# A minibinder for an acyl carrier protein

The target is an acyl carrier protein from Verrucomicrobiota.

Target sequence: MPDSRLPRLQRIFRDVLDEPSLQLAEDFSTAAHPEWDSVVMVQIVLAVEQEFGCELEMAQVAEIKSVADILRCLP

Starting binder sequence: QSPRRPPRYRRIQAKALRRFLKRVREQAESPEEGLEIVKKFFGRLFSNPEMRELFEELMRLAKRFFREPSDELEEELVEVFERFVRARARAA

Predicted complex (target, then binder):
Amino acid sequence: MPDSRLPRLQRIFRDVLDEPSLQLAEDFSTAAHPEWDSVVMVQIVLAVEQEFGCELEMAQVAEIKSVADILRCLP
Amino acid sequence: QSPRRPPRYRRIQAKALRRFLKRVREQAESPEEGLEIVKKFFGRLFSNPEMRELFEELMRLAKRFFREPSDELEEELVEVFERFVRARARAA
């Protein structure tokens, strides 16, 4: 089964990046996608906390470089 | 891309930044660690000189904030961040 969290992250990324056709994958990275910058990252992290009802460790979040990294931060 | 959509960097809510700063203060074990977290978040490359100046101002304010937190410094950080977001939207 695909990770059920990935479609929820995709909705967040589509909203924050204002790209309703965005296809999100675990290897989606800041290196390959310069639109995922510091401004976008703050919004994504807080939307993730709200969507998943969690409190992320900000030191860990600061090291995020890909969607896979986000998944590893989730409970 | 589409002129009908708001620019993707048009606005990050001031509440989101305040919540981020609060989390960093609560989780960092020292003011120096708090500053390093903020630096890693915002230290990604900027190719625009205006954004570089705002980043440096953000770092100076963040350093003061984590050493001596106050509502006044928090408001200054929010204001600098909002200018950063607007400058980023213009560059896009």

Every structure and binding effect described here was predicted by computation, not measured.

## The binder's first two helices and the target's E49 and E55

The first variant was R11H+E33L, in the binder's first and second helices, where neither old residue had a steady contact with the target. It was predicted to be neutral, so the starting sequence remained the working design. The new side chains stayed out of the interface too, which probably explains the indifference, although binder L45 came to rest against target D37.

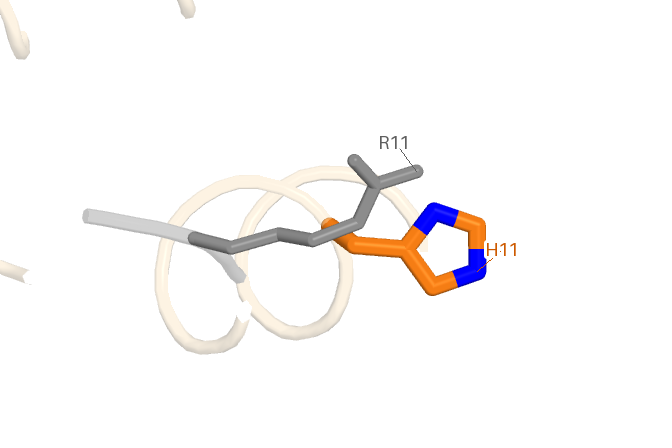
R11H, with no target residue near enough to draw; in close-ups the old side chain is gray, the new one orange and target residues blue. The close-ups each come from a single predicted structure, whose polar contacts are dashed; only those that persist from model to model count as bonds in the text.

R23P replaced a first-helix arginine that formed salt bridges with target E49 and E55 and lay against M58. Computed binding went down sharply, and the swap was dropped. The complex could no longer be modelled reliably. Proline has no positive charge to offer the glutamates, and it lacks the backbone NH that a helix needs, so both the contacts and the helix may have suffered.

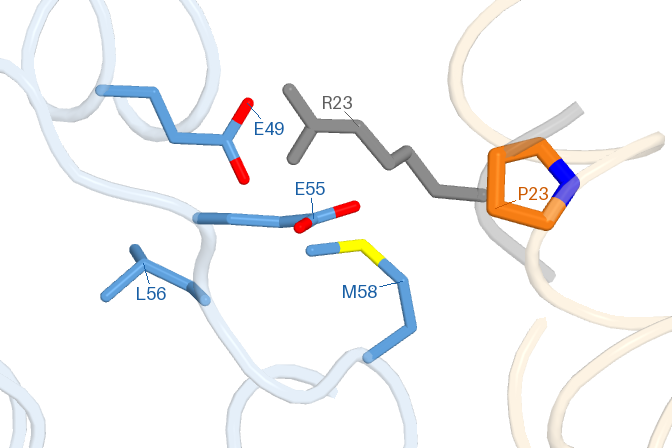
R23P, overlaid on the earlier design's pose, with target E49, E55, L56 and M58.

Next came R5K+P6K+R19Q+F41Y. In the binder's opening loop, R5 grazed target D18 and P6 had no steady partner. Binder R19 lay against target L46 and paired with E49. Binder F41, in the second helix, hydrogen-bonded through its backbone to target S38 and nestled among M41, V42, V61 and A62. Computed binding held level, and the swaps were not kept. K5 still grazed its partner, K6 had none, and Q19 retained the leucine contact without the salt bridge. Y41 reproduced the phenylalanine's contacts, suggesting that a similar ring can serve there.

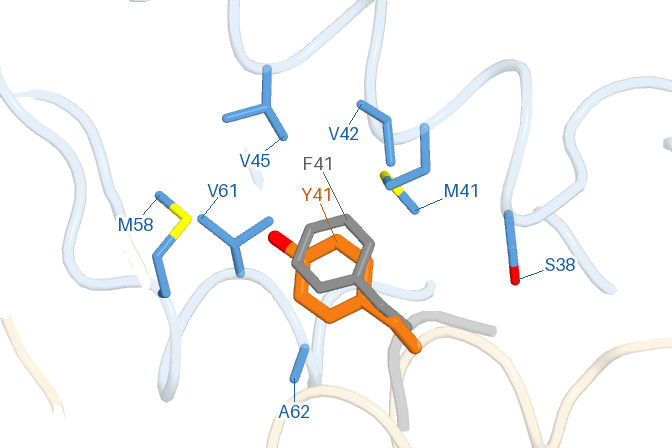
F41Y with target S38, M41, V42, V45, M58, V61 and A62.

R23D+F41W changed both the arginine that paired with target E49 and E55 and the ring beside target M41 and V42. The pair was predicted to be strongly deleterious and was discarded. No dependable binding pose emerged. Aspartate would face two like charges, and tryptophan might be too bulky for the site, but their effects could not be separated.

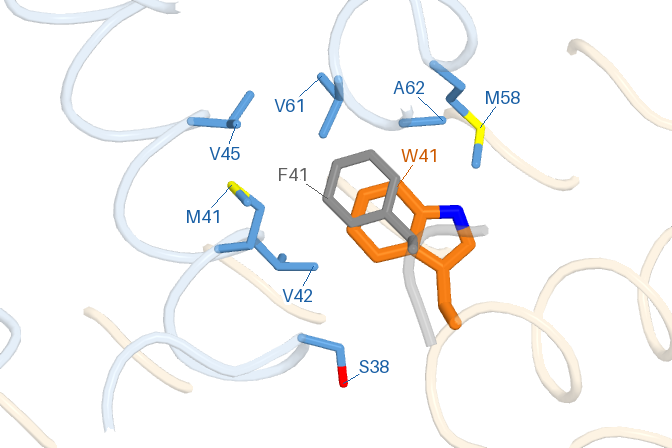
F41W with target S38, M41, V42, V45, M58, V61 and A62.

## Around the target's L46 and V39

In A16D+R44P, the binder's first-helix alanine had touched target L46, and its second-helix arginine had hydrogen-bonded to the backbone of target I64. Computed binding went up, and this became the working design. D16 still touched the leucine, while P44 had no steady contact. The binder shifted, bringing its I12 against target V39, its F20 against V42 and its R23 closer against E49. The new seating may have mattered more than either side chain's own contacts, and neither swap could be credited alone.

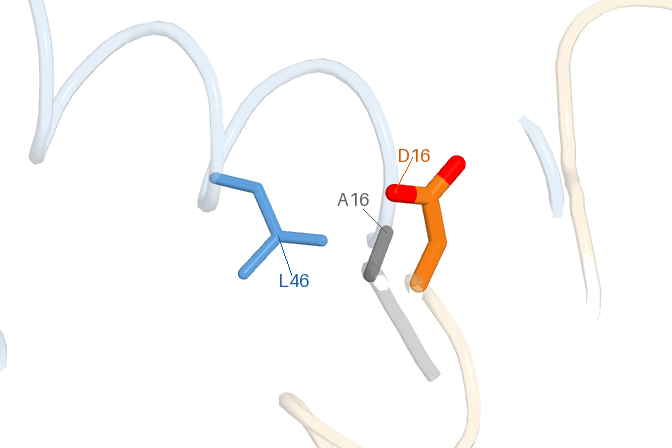
A16D beside target L46.

Y9L replaced a first-helix tyrosine that hydrogen-bonded to target D37 and leaned on V39. The swap was predicted to be neutral and was left behind. The shorter leucine kept neither contact, and binder R23 eased away from target E49. The tyrosine's interactions apparently added little, perhaps because an exposed hydrogen bond largely replaces one already made with water.

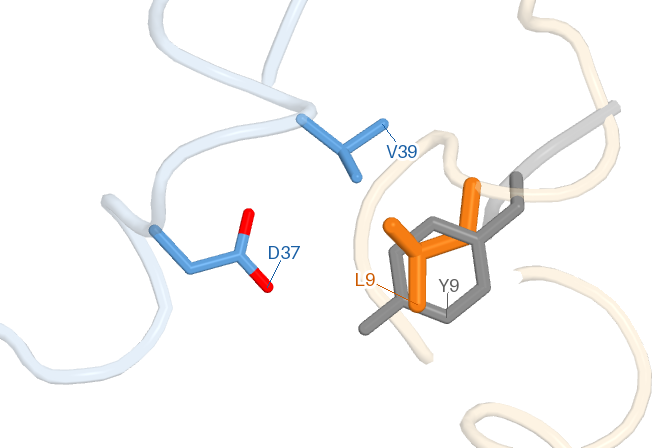
Y9L with target D37 and V39.

Q13I+L17M+V24I+G43A combined three first-helix swaps with one in the second helix. Of the old residues, only V24 had a steady contact, with target M58. The set was predicted to be beneficial and was carried forward. I13 reached target V39, M17 reached V39 and V42, I24 stayed on M58, and A43 remained uninvolved. Binder D16 gained a hydrogen bond to target Q43 and binder R5 a salt bridge to D18, while binder I12 left the valines. Covering those nonpolar valines may have helped, as may alanine's greater preference for helices over glycine, but no swap was tested alone.

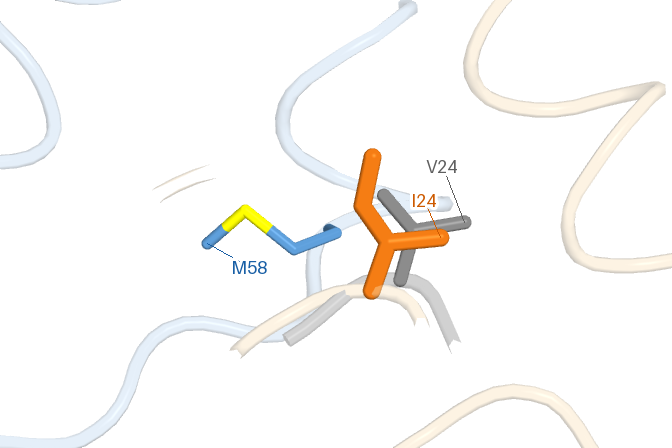
V24I beside target M58.

## The face around the target's M58

Q27H changed a first-helix glutamine that hydrogen-bonded to the backbone of target L56 and M58 and rested against E57 and M58. Computed binding went down, so the glutamine stayed. Histidine touched the methionine but made neither hydrogen bond, and binder I24 and I37 lost their hold on that residue. A flexible amide can both donate and accept hydrogen bonds along an exposed backbone, and the rigid ring probably could not match its geometry.

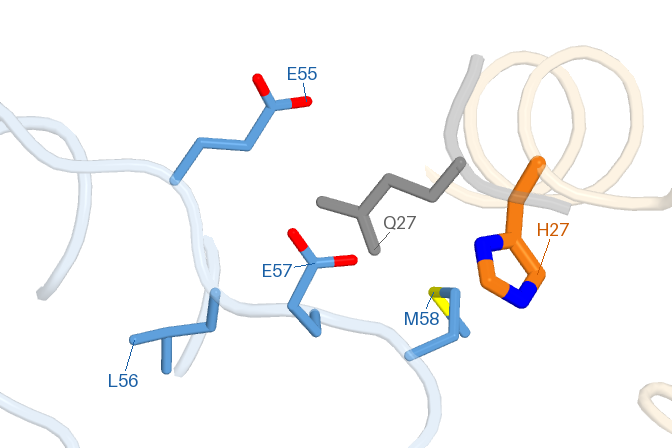
Q27H with target E55, L56, E57 and M58.

F41L+P44I altered the binder's second helix, where the ring contacted target M41, V42, V61 and A62 and the proline only brushed S38. The prediction was deleterious, and neither swap was adopted. L41 kept the backbone hydrogen bond to target S38 and still met V61 and A62, but lost M41 and V42. I44 settled against target D37, and binder D16 lost its bond to Q43. Poorer filling of the nonpolar site was a plausible cause, though the second swap clouded the picture.

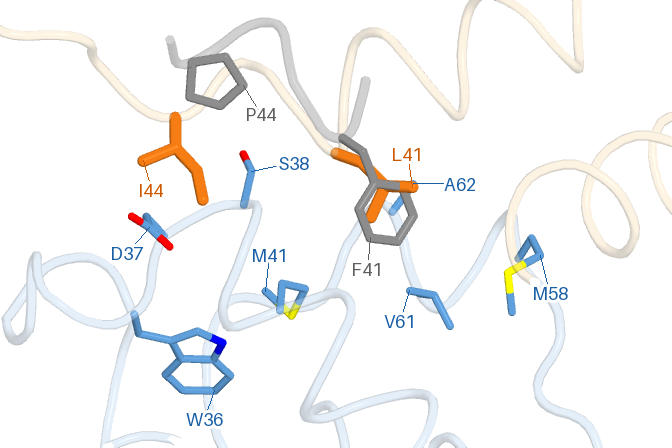
F41L+P44I with target W36, D37, S38, M41, M58, V61 and A62.

R23K exchanged one positive side chain for another at the position that paired with target E49 and E55 and touched M58. Computed binding rose, and lysine entered the working design. K23 preserved both salt bridges and the methionine contact while also lying against E49, and binder R19 regained its pairing with that glutamate. Set beside the proline and aspartate variants, this suggested that the patch favors a positive charge, with the slimmer lysine perhaps fitting more easily.

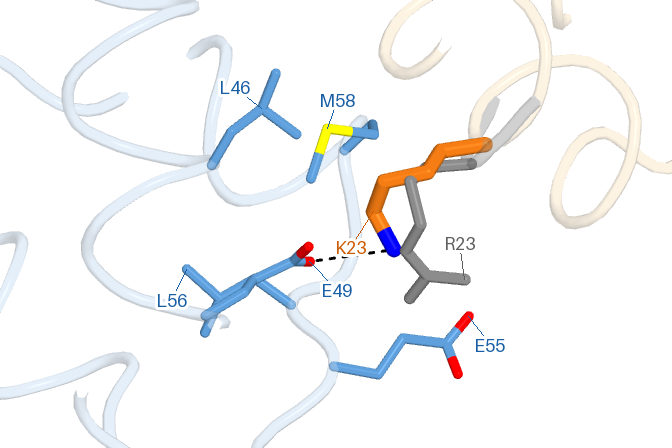
R23K with target L46, E49, E55, L56 and M58.

F20P+K23R+I37L+F41I involved four binder residues that all touched target M58. F20 also met target V42, K23 paired with E49 and E55, I37 met A59, and F41 spanned M41, V42, V61 and A62. Computed binding fell steeply, and the variant was set aside. P20 kept only the valine, R23 lost the E55 salt bridge, and L37 matched its predecessor. I41 retained just A62 and the backbone bond to S38. Losing two rings while placing proline inside a helix probably did much of the damage, though the shares were unknown.

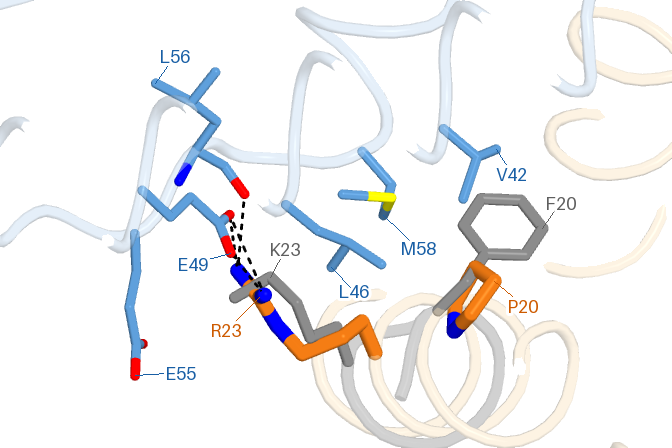
K23R and F20P with target V42, L46, E49, E55, L56 and M58.

In R19K+K40N+F41T+F84L, binder R19 had contacted target L46 and E49, and binder K40 had touched A62 and paired with E63. Binder F41 had filled its nonpolar site, and F84, in the fourth helix, had covered target D37 and V39. The combination was predicted to be severely deleterious and was not retained. K19 kept only the leucine contact, N40 and L84 had no steady partners, and T41 was left with its backbone bond to target S38. That bond's survival suggested it could not make up for lost side-chain contacts, although no single swap could be blamed.

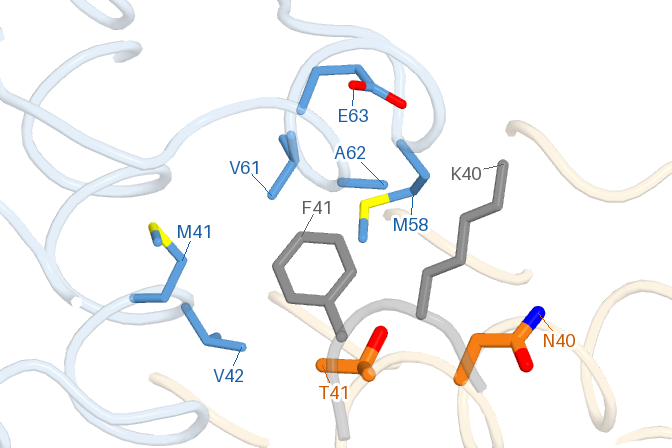
F41T and K40N with target M41, V42, M58, V61, A62 and E63.

## The binder's opening loop and first helix

I12R+R18L changed two first-helix residues: the isoleucine skimmed target Q43, and the arginine had no steady contact. The pair was predicted to be beneficial and joined the working design. R12 likewise skimmed the glutamine, and L18 stayed clear of the target. Elsewhere, binder F20 extended to target V45 and V61 and binder M17 met V39, while binder R19 lost its salt bridge. The swapped residues' own contacts did not explain the gain, which may have come indirectly from better seating of the helix.

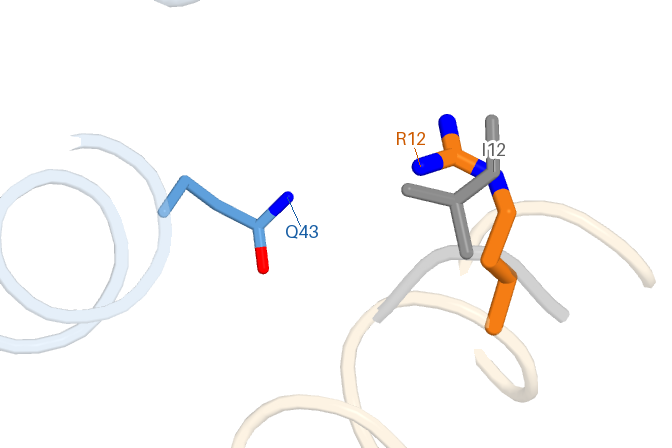
I12R beside target Q43.

R5E reversed the charge of the loop residue that formed a salt bridge with target D18. Computed binding was essentially unchanged, and the arginine was retained. E5 had no steady contact, while binder L45 picked up target S38. A flexible loop can probably move a like charge out of the way at little cost.

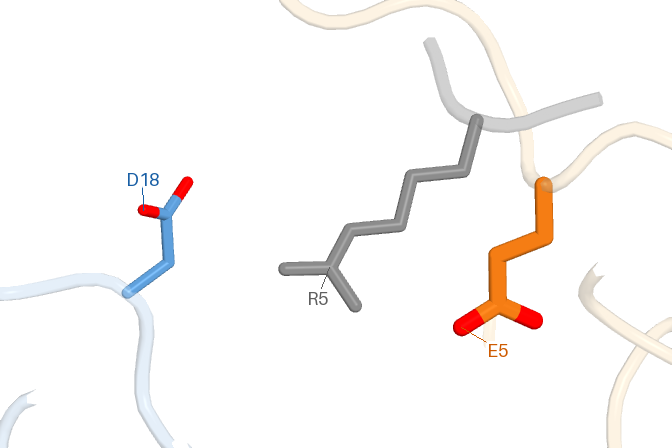
R5E with target D18.

F20Q replaced the first-helix ring that lay among target V42, V45, M58 and V61. This was predicted to be deleterious, so phenylalanine remained. Q20 touched target V42, L46 and M58 but missed V45 and V61, and binder F41 and F42 lost their packing against target S38. A polar amide was likely a poor substitute here, since it covers less surface and nonpolar neighbors cannot satisfy its hydrogen bonds.

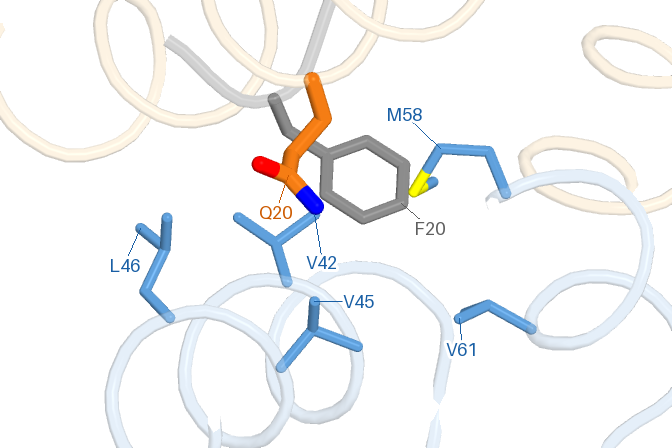
F20Q with target V42, V45, L46, M58 and V61.

R5Q put an uncharged residue in place of the loop arginine paired with target D18. The predicted effect was neutral, and the working design stood. Q5 found no steady partner, and binder L45 again met target S38. With lysine, glutamate and glutamine all tolerated at this position, the salt bridge looked dispensable.

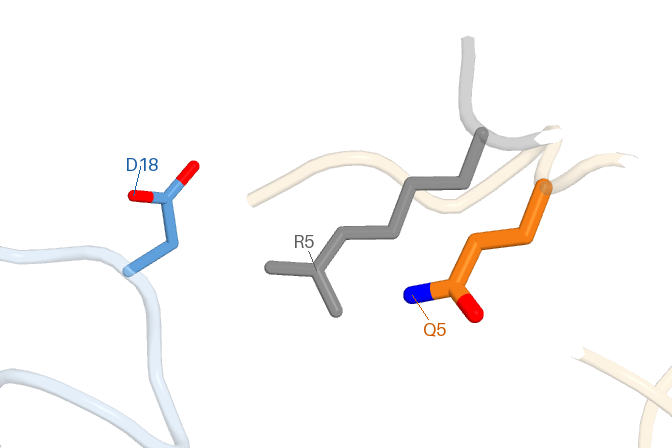
R5Q with target D18.

## The binder's second helix

K40E reversed the charge of a second-helix lysine that formed a salt bridge with target E63. Computed binding went up, and the swap was kept. E40 had no steady contact. Binder K23 gained a hydrogen bond to the backbone of target L56, and binder F42 met target V42, while a few nonpolar contacts lapsed. These changes did not clearly explain the improvement, but they suggested that the old salt bridge had not been essential.

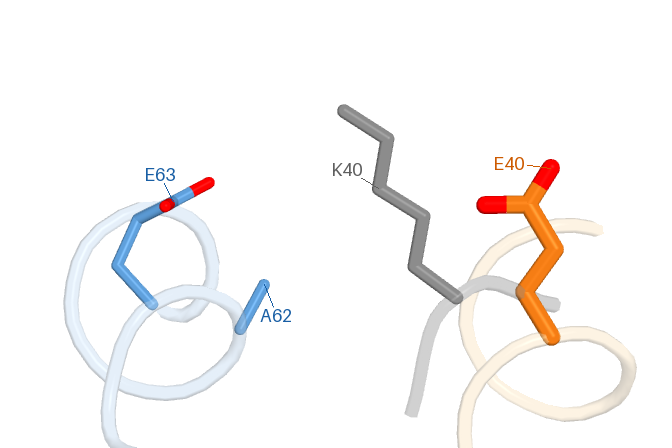
K40E with target A62 and E63.

F41L+A92Q changed the ring, which now lay against target S38, M41 and V42, and the binder's terminal alanine, which had no steady contact. Computed binding declined, and both swaps were dropped. L41 kept the backbone bond to target S38 but otherwise held only M41, while Q92 merely brushed target D37. Binder K23 lost its bond to target L56. The smaller side chain at position 41 seemed the likelier cause.

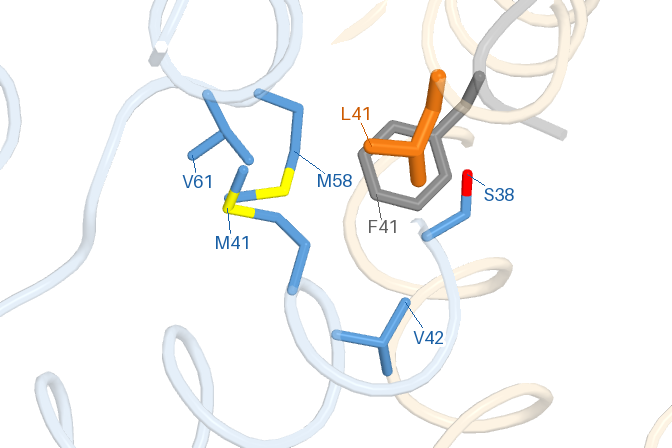
F41L with target S38, M41, V42, M58 and V61.

F41L was also tried alone, replacing the same ring against target S38, M41 and V42. It was predicted to be deleterious, and the working design kept phenylalanine. Leucine preserved the backbone bond but turned to target V61 and A62. Binder F42 lost target V42, and binder K23 again lost its bond to L56. This isolated the leucine's cost and suggested that the site needs the breadth of a ring as well as nonpolar character.

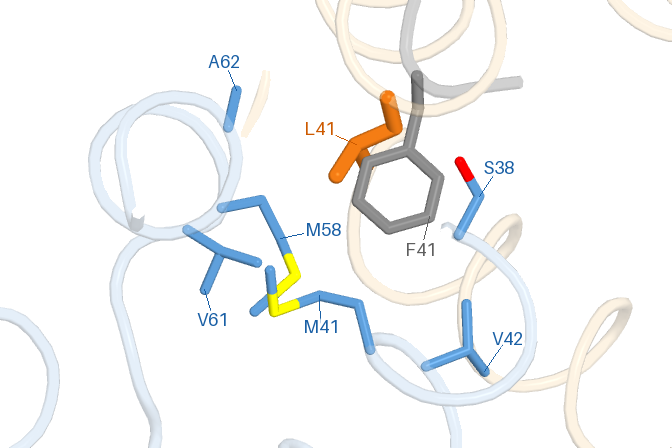
F41L with target S38, M41, V42, M58, V61 and A62.

## The interface as a whole

The best design was the one that arose with K40E. It also carried I12R, Q13I, A16D, L17M, R18L, R23K, V24I, G43A and R44P. Its computed binding was far above the starting design's, and its interface was predicted with confidence.

Final binder sequence: QSPRRPPRYRRRIAKDMLRFLKKIREQAESPEEGLEIVKEFFAPLFSNPEMRELFEELMRLAKRFFREPSDELEEELVEVFERFVRARARAA

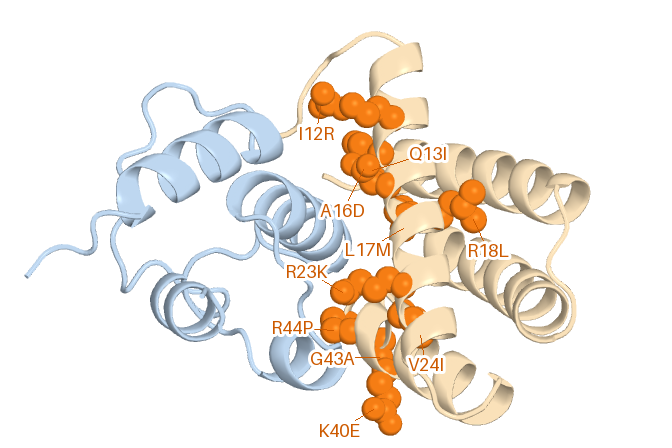
The whole final complex, with the target pale blue, the binder pale orange and side chains that differ from the start as orange spheres.

The predictions favor aromatic rings at binder positions 20 and 41, covering the target's nonpolar surface around M41, V42, V45, L46 and M58. Phenylalanine suited both, and tyrosine appeared tolerable at 41 in a combined variant. Beside these rings, the predictions favor a positive residue at 23, preferably lysine, facing target E49 and E55, and glutamine at 27 to hydrogen-bond with the backbone of target L56 and M58.

In the final model, binder I24 and I37 added cover over target M58, while binder F42, L45 and R88 held the stretch around target D37 and S38, though none of these was tested alone. The outlying salt bridges to target D18 and E63 were not needed for computed binding.

The predictions argue against smaller side chains at binder position 41, a polar residue at 20, histidine at 27 and proline at 23. Proline at 20 and aspartate at 23 are also suspect, although both were seen only alongside other swaps.